Editing a nanobody against Enterococcus cecorum integrase

The target was integrase from Enterococcus cecorum, or possibly one domain of it: MLIKKSEFLRRYGPRDTPMSPSTYHRRMKALKETPFFSDAYQEVTSNEVYIDTEMYDEYIRWRSHNRRKGTKYIEPLEWLKGVRK

The starting nanobody, numbered sequentially like the target, was: EVQLVESGGGLVQPGGSLRLSCAASGFTSDDSIESWVRQAPGKGLEWIGRILGGIYTAYNPSLKSLVTISRDNSKNTLYLQMNSLRAEDTATYYCARGDGSRPINSFDPGDMDYWGQGTTVTVSS

Structure prediction before any mutation:
Amino acid sequence: MLIKKSEFLRRYGPRDTPMSPSTYHRRMKALKETPFFSDAYQEVTSNEVYIDTEMYDEYIRWRSHNRRKGTKYIEPLEWLKGVRK
Amino acid sequence: EVQLVESGGGLVQPGGSLRLSCAASGFTSDDSIESWVRQAPGKGLEWIGRILGGIYTAYNPSLKSLVTISRDNSKNTLYLQMNSLRAEDTATYYCARGDGSRPINSFDPGDMDYWGQGTTVTVSS
């Protein structure tokens, strides 16, 4: 589901606090540099951005899996193909 | 050779429904972004929605309740289901695809690599 940046900041920030601008920029940079998951970031204009929360949540799960010690790296597209709807 | 061919356009009454098809050849859907885009007479391109990897759909928020995108991988065919059509939905409807080599911004429809010829939908009494 696509949501506006303002709603994303509220949902994905610390408890009862919107995500900070610096954290947002860092997280979106990492997202945009990741093949296929970058599609979660959808810019209408420089001032109007939507985030696909289903893709973003999968990106977070994928990243956690691949960073965990002892797990084998899975490519983004391979991960997405393996996810059941 | 990549080809996209839309079909299913025509005249429909207000309140009606219509399903458009986009037959694809020369690539598979599960490694790219596939989109529907429309252009009303005298207007610019408007992104409708996309499907990624044959599974992950996203829609223009202004159209979300009116449209559904689906795919039949066995036929390599993309579908657009439209409901509760209004005169303002009169447009040429295109399917479009990225080649998978780079990120695509759905809200910039001109950024797609391959385009069909379009199919025309007219909503009129």

Every structure and every effect on binding here came from computation, and none was measured.

1. The first trial made L52E in CDR2 and S106G in CDR3, and predicted affinity fell below that of the starting design. The binder's Leu52 had rested against the target's Met55, while Ser106 had hydrogen-bonded to the target's Gln42. The variant could not be placed with confidence. A charge beside methionine may have been unwelcome, or glycine may have loosened the loop.

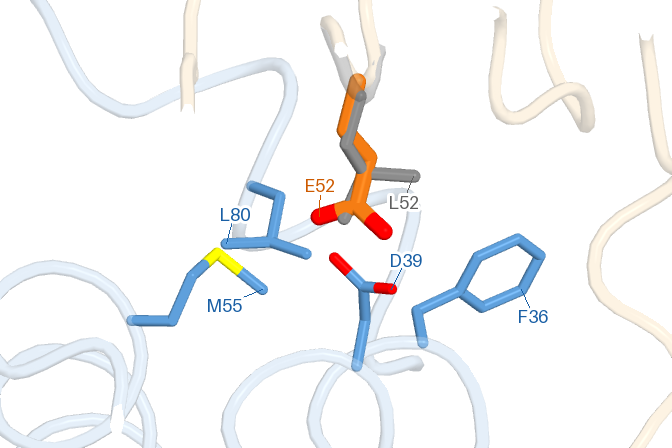
L52E, overlaid on the earlier pose, with the old side chain in gray, the new one in orange and target residues Phe36, Asp39, Met55 and Leu80 in blue. Here and below, any dashes link polar atoms that lie close in one sampled model; the text goes by what most predictions agree on, which may be fewer bonds.

2. With I33T in CDR1 and S106P, the nanobody scored below the starting design. Its Ile33 had leaned on the target's Asp39, and the backbone of Ser106 had bonded to the target's Gln42. No reliable complex emerged. Threonine offers less nonpolar surface, and proline restricts the backbone and removes its amide hydrogen, so either could have contributed.

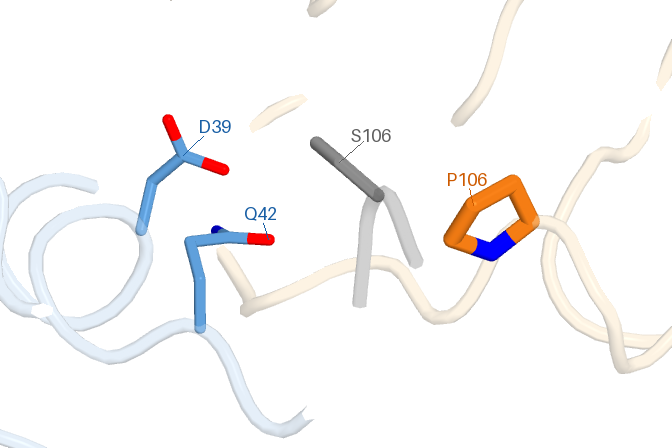
S106P, overlaid on the earlier pose, beside target residues Asp39 and Gln42.

3. The neighbouring CDR2 edits I55L and Y56I gave a design expected to be a weaker binder than the start. Ile55 had only grazed the target's Leu80, whereas Tyr56 had lain against both Met55 and Leu80. The new arrangement was uncertain, but losing the aromatic ring seemed a likelier cost than exchanging isoleucine for its isomer.

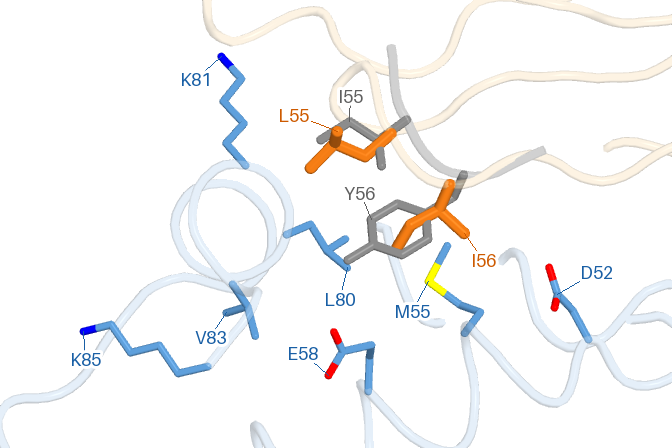
Y56I and I55L among target residues including Met55, Leu80 and Val83.

4. Y56W was tried alone, and predicted affinity rose. Tryptophan kept the tyrosine's contacts with the target's Met55 and Leu80, extended to Glu54, Glu58 and Val83, and hydrogen-bonded to the backbone of Leu80. The larger ring apparently spanned this patch between two helical stretches more fully. The edit was carried forward in the running best.

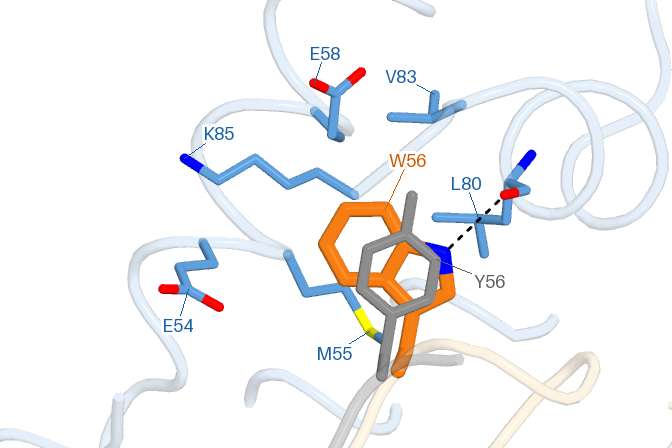
Y56W with target residues Glu54, Met55, Glu58, Leu80, Val83 and Lys85.

5. Combining S29Y in CDR1 with F107P in CDR3 left the design scoring far below the running best. Ser29 had no consistent partner, but Phe107 had covered Gln42 and Val44 on a target strand. The variant's position was unresolved. Proline probably hurt by removing that aromatic cover and constraining the loop, although the added tyrosine could not be excluded.

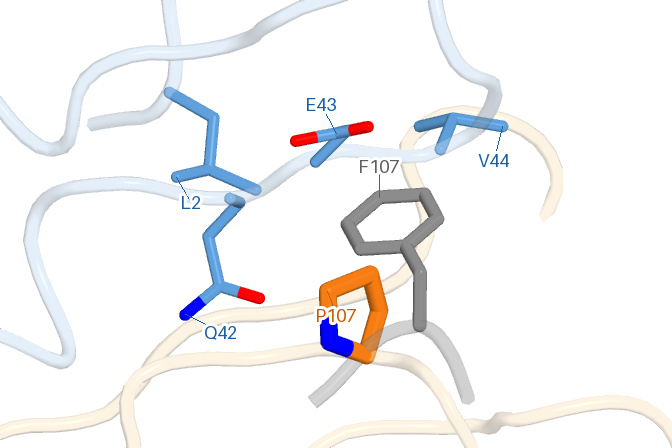
F107P, overlaid on the earlier pose, with target residues Leu2, Gln42, Glu43 and Val44.

6. After G100E and N105D, both in CDR3, predicted affinity was much lower. Gly100 had brushed the target's Phe36, and Asn105 its Gln42 and Glu43. Such light contacts did not explain so large a drop, and there was no dependable structure to inspect. Repulsion between Asp105 and the target's Glu43 was one possibility, and crowding at binder position 100 another.

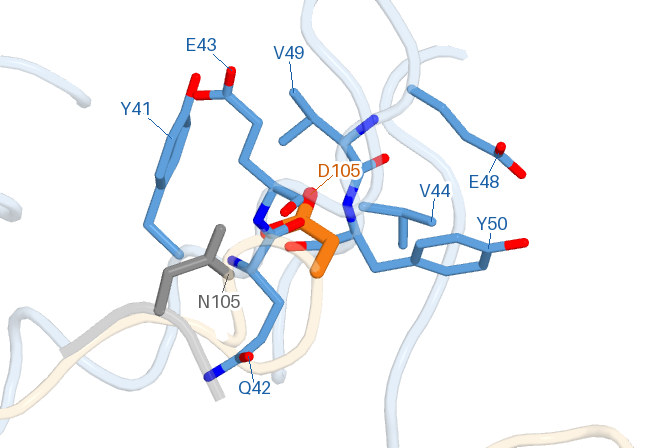
N105D, overlaid on the earlier pose, near target residues including Gln42, Glu43 and Val44.

7. The single CDR2 edit R50H was predicted to bind worse than the running best. Arg50 had formed salt bridges with the target's Asp39 and Asp52. Histidine is shorter and mostly uncharged at neutral pH, so it presumably could not replace those bridges, though its own contacts remained uncertain.

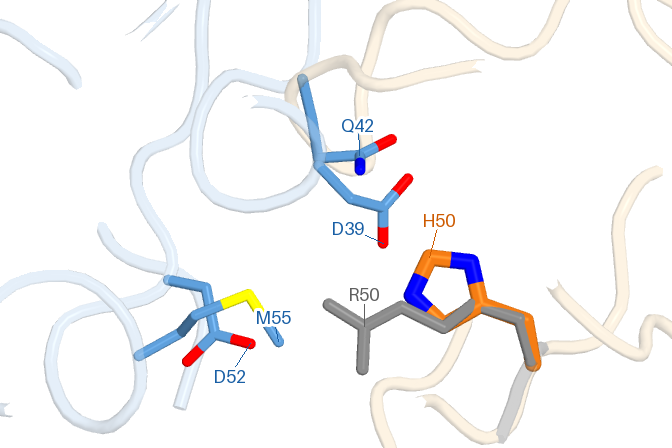
R50H with target residues Asp39, Gln42, Asp52 and Met55.

8. This trial paired L52H with W56P, and predicted affinity fell steeply. Leu52 had sat against the target's Phe36 and Met55, and Trp56 had occupied the broad patch around Met55 and Leu80. No convincing binding mode remained. The pair put a polar ring at a nonpolar contact and removed the indole, probably undermining much of the CDR2 interface.

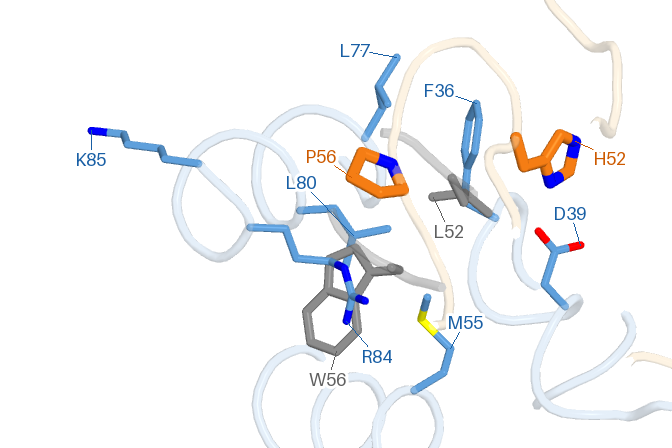
W56P and L52H with target residues including Phe36, Met55 and Leu80.

9. A design carrying R50T and G100Y was expected to be a much weaker binder. Threonine could not reproduce the salt bridges from Arg50 to the target's Asp39 and Asp52, and tyrosine added bulk where glycine had just reached the target's Phe36. With no trustworthy placement, lost charge pairing and crowding both remained plausible causes.

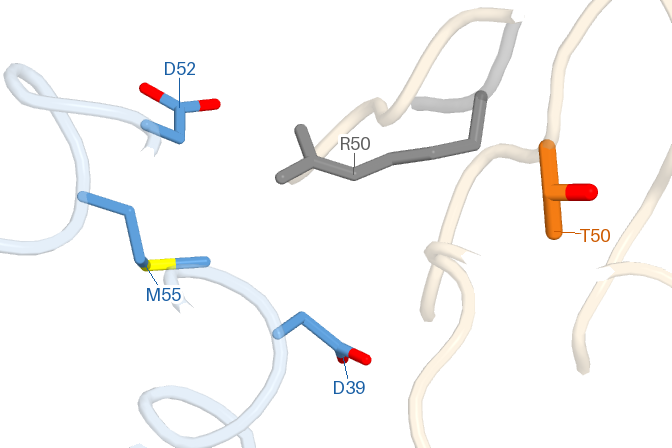
R50T with target residues Asp39, Asp52 and Met55.

10. W56M, together with S101M in CDR3, scored far below the running best. Ser101 had made no lasting contact, so suspicion fell mainly on the loss of Trp56, although the variant's geometry was unclear. Methionine is hydrophobic, but it has neither the flat face of an indole nor a side-chain donor for the backbone of the target's Leu80.

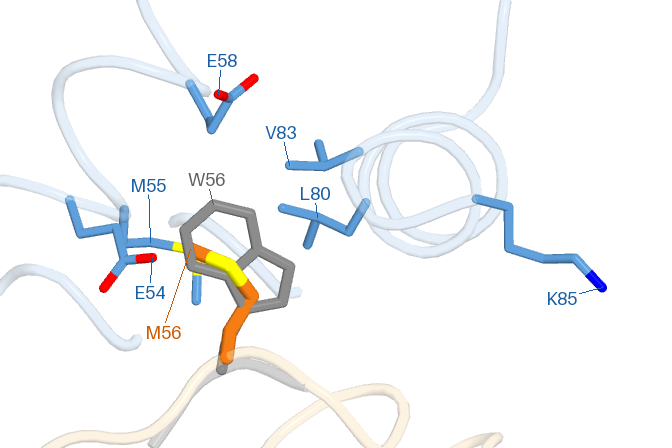
W56M with target residues including Glu54, Met55, Leu80 and Val83.

11. With T57I in CDR2, predicted affinity was essentially unchanged. Thr57 had made glancing contact with the target's Asp52, and isoleucine found no regular partner. Despite lying next to the binder's Trp56, this position appeared to contribute little, and the edit was not kept.

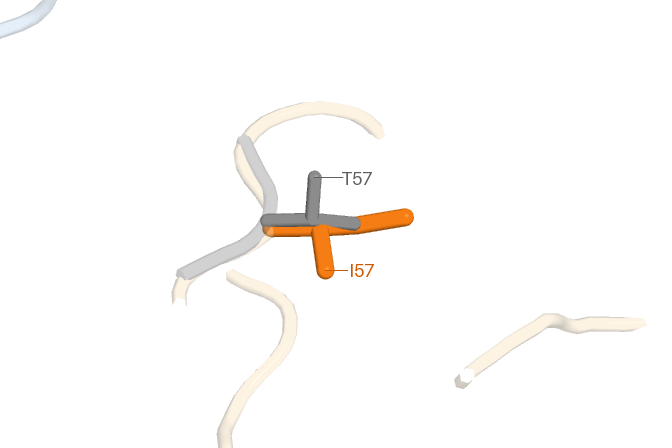
T57I, with no target residue near enough to be drawn.

12. I104N in CDR3 lowered predicted affinity. Ile104 had only skimmed the target's Asp39, and asparagine made no stable contact. Elsewhere, however, Asp39 lost both its packing with the binder's Ile33 and a hydrogen bond from Ser106. The isoleucine may therefore have helped hold the surrounding loops in shape, a role its own contact would not have revealed.

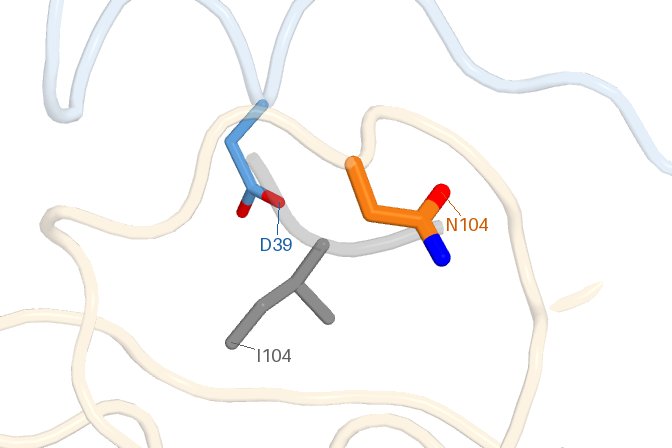
I104N beside target residue Asp39.

13. When D31Y in CDR1 was combined with W56E, the nanobody was predicted to bind far worse. Asp31 had lain at the fringe of the target's Phe36, Leu77 and Lys81, and the variant could not be positioned reliably. Glutamate at binder position 56 would trade extensive packing for a negative charge near the target's Glu54 and Glu58, a likely penalty that this pair did not isolate.

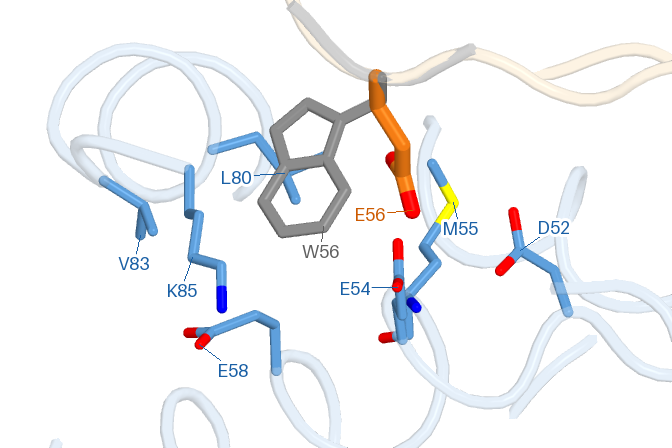
W56E, overlaid on the earlier pose, with target residues including Glu54, Met55, Glu58 and Leu80.

14. The pair I55Q and G100A scored above the running best. Where Ile55 had made only faint contacts, glutamine hydrogen-bonded to the backbone of the target's Val83 and lay against Lys85. Ala100 settled onto the target's Phe36, with a hydrogen bond between their backbones. The binder's Ile104 also gained a backbone bond to the target's Gln42, and Leu52 shifted from the target's Phe36 to Asp39, while the bonds from Trp56 to the target's Leu80 and from Ser106 to Asp39 disappeared. Either edit could have driven the gain, and both were kept.

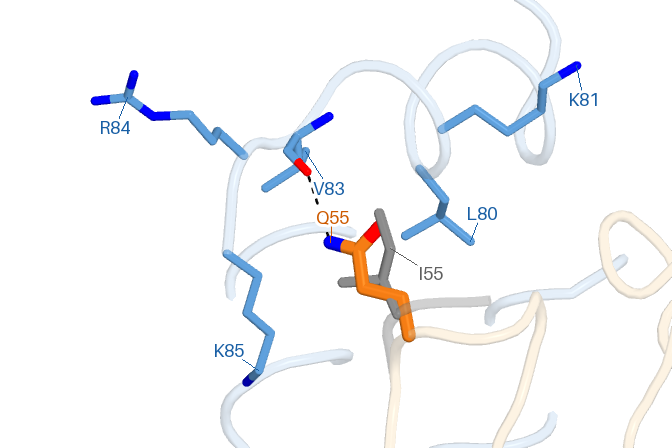
I55Q with target residues Leu80, Lys81, Val83, Arg84 and Lys85.

15. G53A in CDR2 came with S106L, and predicted affinity was higher. Gly53 had lacked a steady partner, whereas alanine lightly met the target's Leu77 and Lys81. Leu106 retained the backbone bond to the target's Gln42 and added packing against it, suggesting that the serine hydroxyl was dispensable here. Gln55 and Trp56 both gained bonds to the backbone of the target's Leu80, although Ala58 left the target's Leu2 and Asn105 lost its bond to the target's Glu43 backbone. Both edits entered the running best, their contributions unseparated.

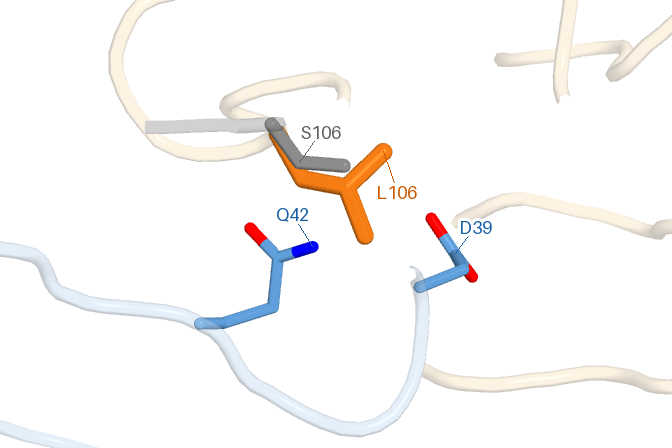
S106L beside target residues Asp39 and Gln42.

16. Q55I and W56Y restored two starting residues, and predicted affinity fell. Isoleucine touched the target's Arg84 but gave up glutamine's bonds to the Leu80 and Val83 backbone. Tyrosine still met the target's Glu54, Met55 and Leu80, kept the Leu80 bond and added Arg84, yet no longer reached Glu58, Val83 or Lys85. That narrower coverage agreed with the preference for tryptophan in trial 4.

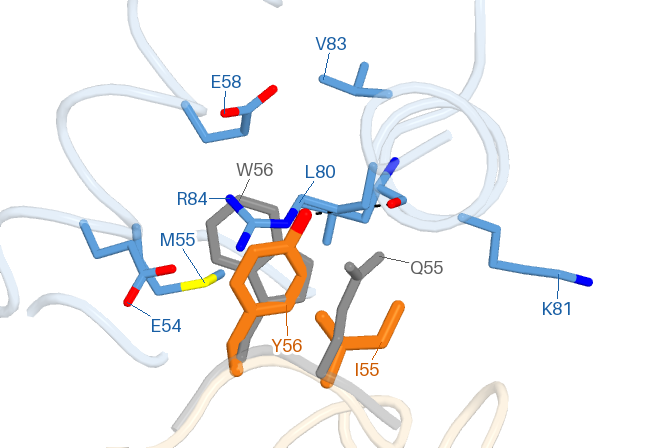
W56Y and Q55I with target residues including Met55, Leu80, Val83 and Arg84.

17. D31G scored about level with the running best. Asp31 had by then rested on the target's Phe36, while glycine only grazed Phe36 and Leu77. The binder's Leu52 gained contact with the target's Met55, and Gln55 lost its bond to the target's Leu80. These shifts may have balanced out, and the edit was not carried forward.

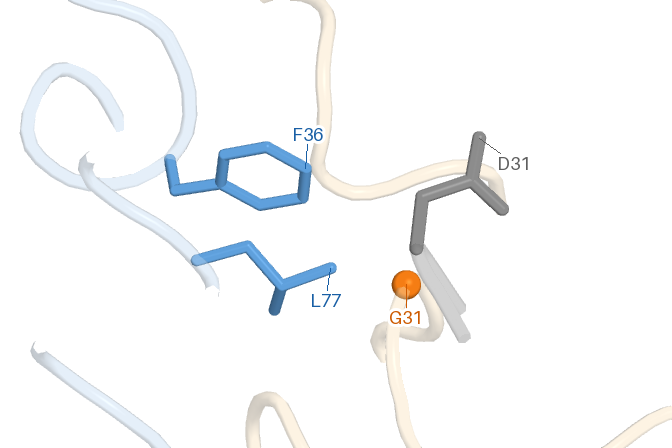
D31G near target residues Phe36 and Leu77.

18. With A53D and W56N, the design was expected to be a far weaker binder. Ala53 had sat at the edge of the target's Leu77 and Lys81, and Trp56 had stretched from the target's Glu54 across to Lys85. No well-defined complex was obtained. Asparagine was probably too small and polar to replace the indole, and aspartate may have fitted poorly despite the nearby lysine.

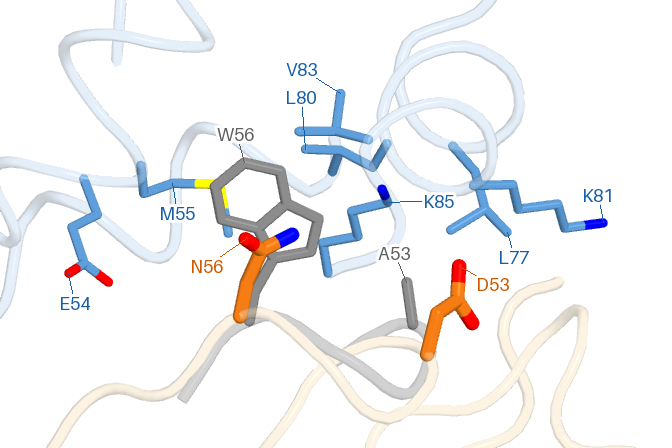
W56N and A53D with target residues including Met55, Leu77, Leu80 and Lys81.

The overall best design came from trial 15 and carried G53A, I55Q, Y56W, G100A and S106L. It had a confidently modelled interface and was predicted to bind far better than the start. Its sequence was: EVQLVESGGGLVQPGGSLRLSCAASGFTSDDSIESWVRQAPGKGLEWIGRILAGQWTAYNPSLKSLVTISRDNSKNTLYLQMNSLRAEDTATYYCARGDASRPINLFDPGDMDYWGQGTTVTVSS

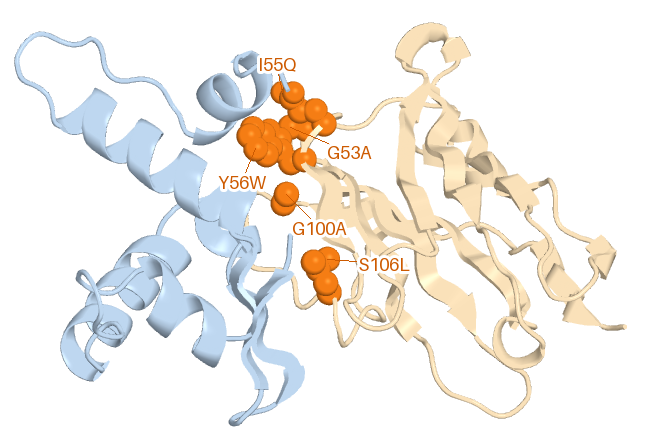
The final complex, with the target in pale blue, the binder in pale orange and side chains that differ from the start as orange spheres.

Against this target, the predictions favored a large aromatic side chain at binder position 56, where tryptophan covered the patch around the target's Met55 and Leu80. They also favored a long, positive side chain at position 50, where arginine bridged the target's Asp39 and Asp52, and hydrophobic isoleucine over asparagine at 104. Single edits supported each of these preferences.

Paired edits pointed, less firmly, to glutamine at binder position 55 for bonding to the target's backbone, small alanines at 53 and 100, and leucine at 52. In CDR3 they favored Leu106 against the target's Gln42, and Phe107 over its Leu2, Gln42, Val44 and Tyr50. The binder's Asp30 paired with the target's Lys81, and framework residues Trp47 and Pro61 met its Leu2, but these were never varied. Positions 31 and 57 each tolerated a substitution.

The predictions disfavored designs that shrank Trp56 or removed the charge of Arg50. With the caution that these edits came in pairs, they also disfavored proline at 56, 106 or 107, large side chains at 100, and new acidic residues in CDR2 or CDR3, which faced a target surface already rich in carboxylates.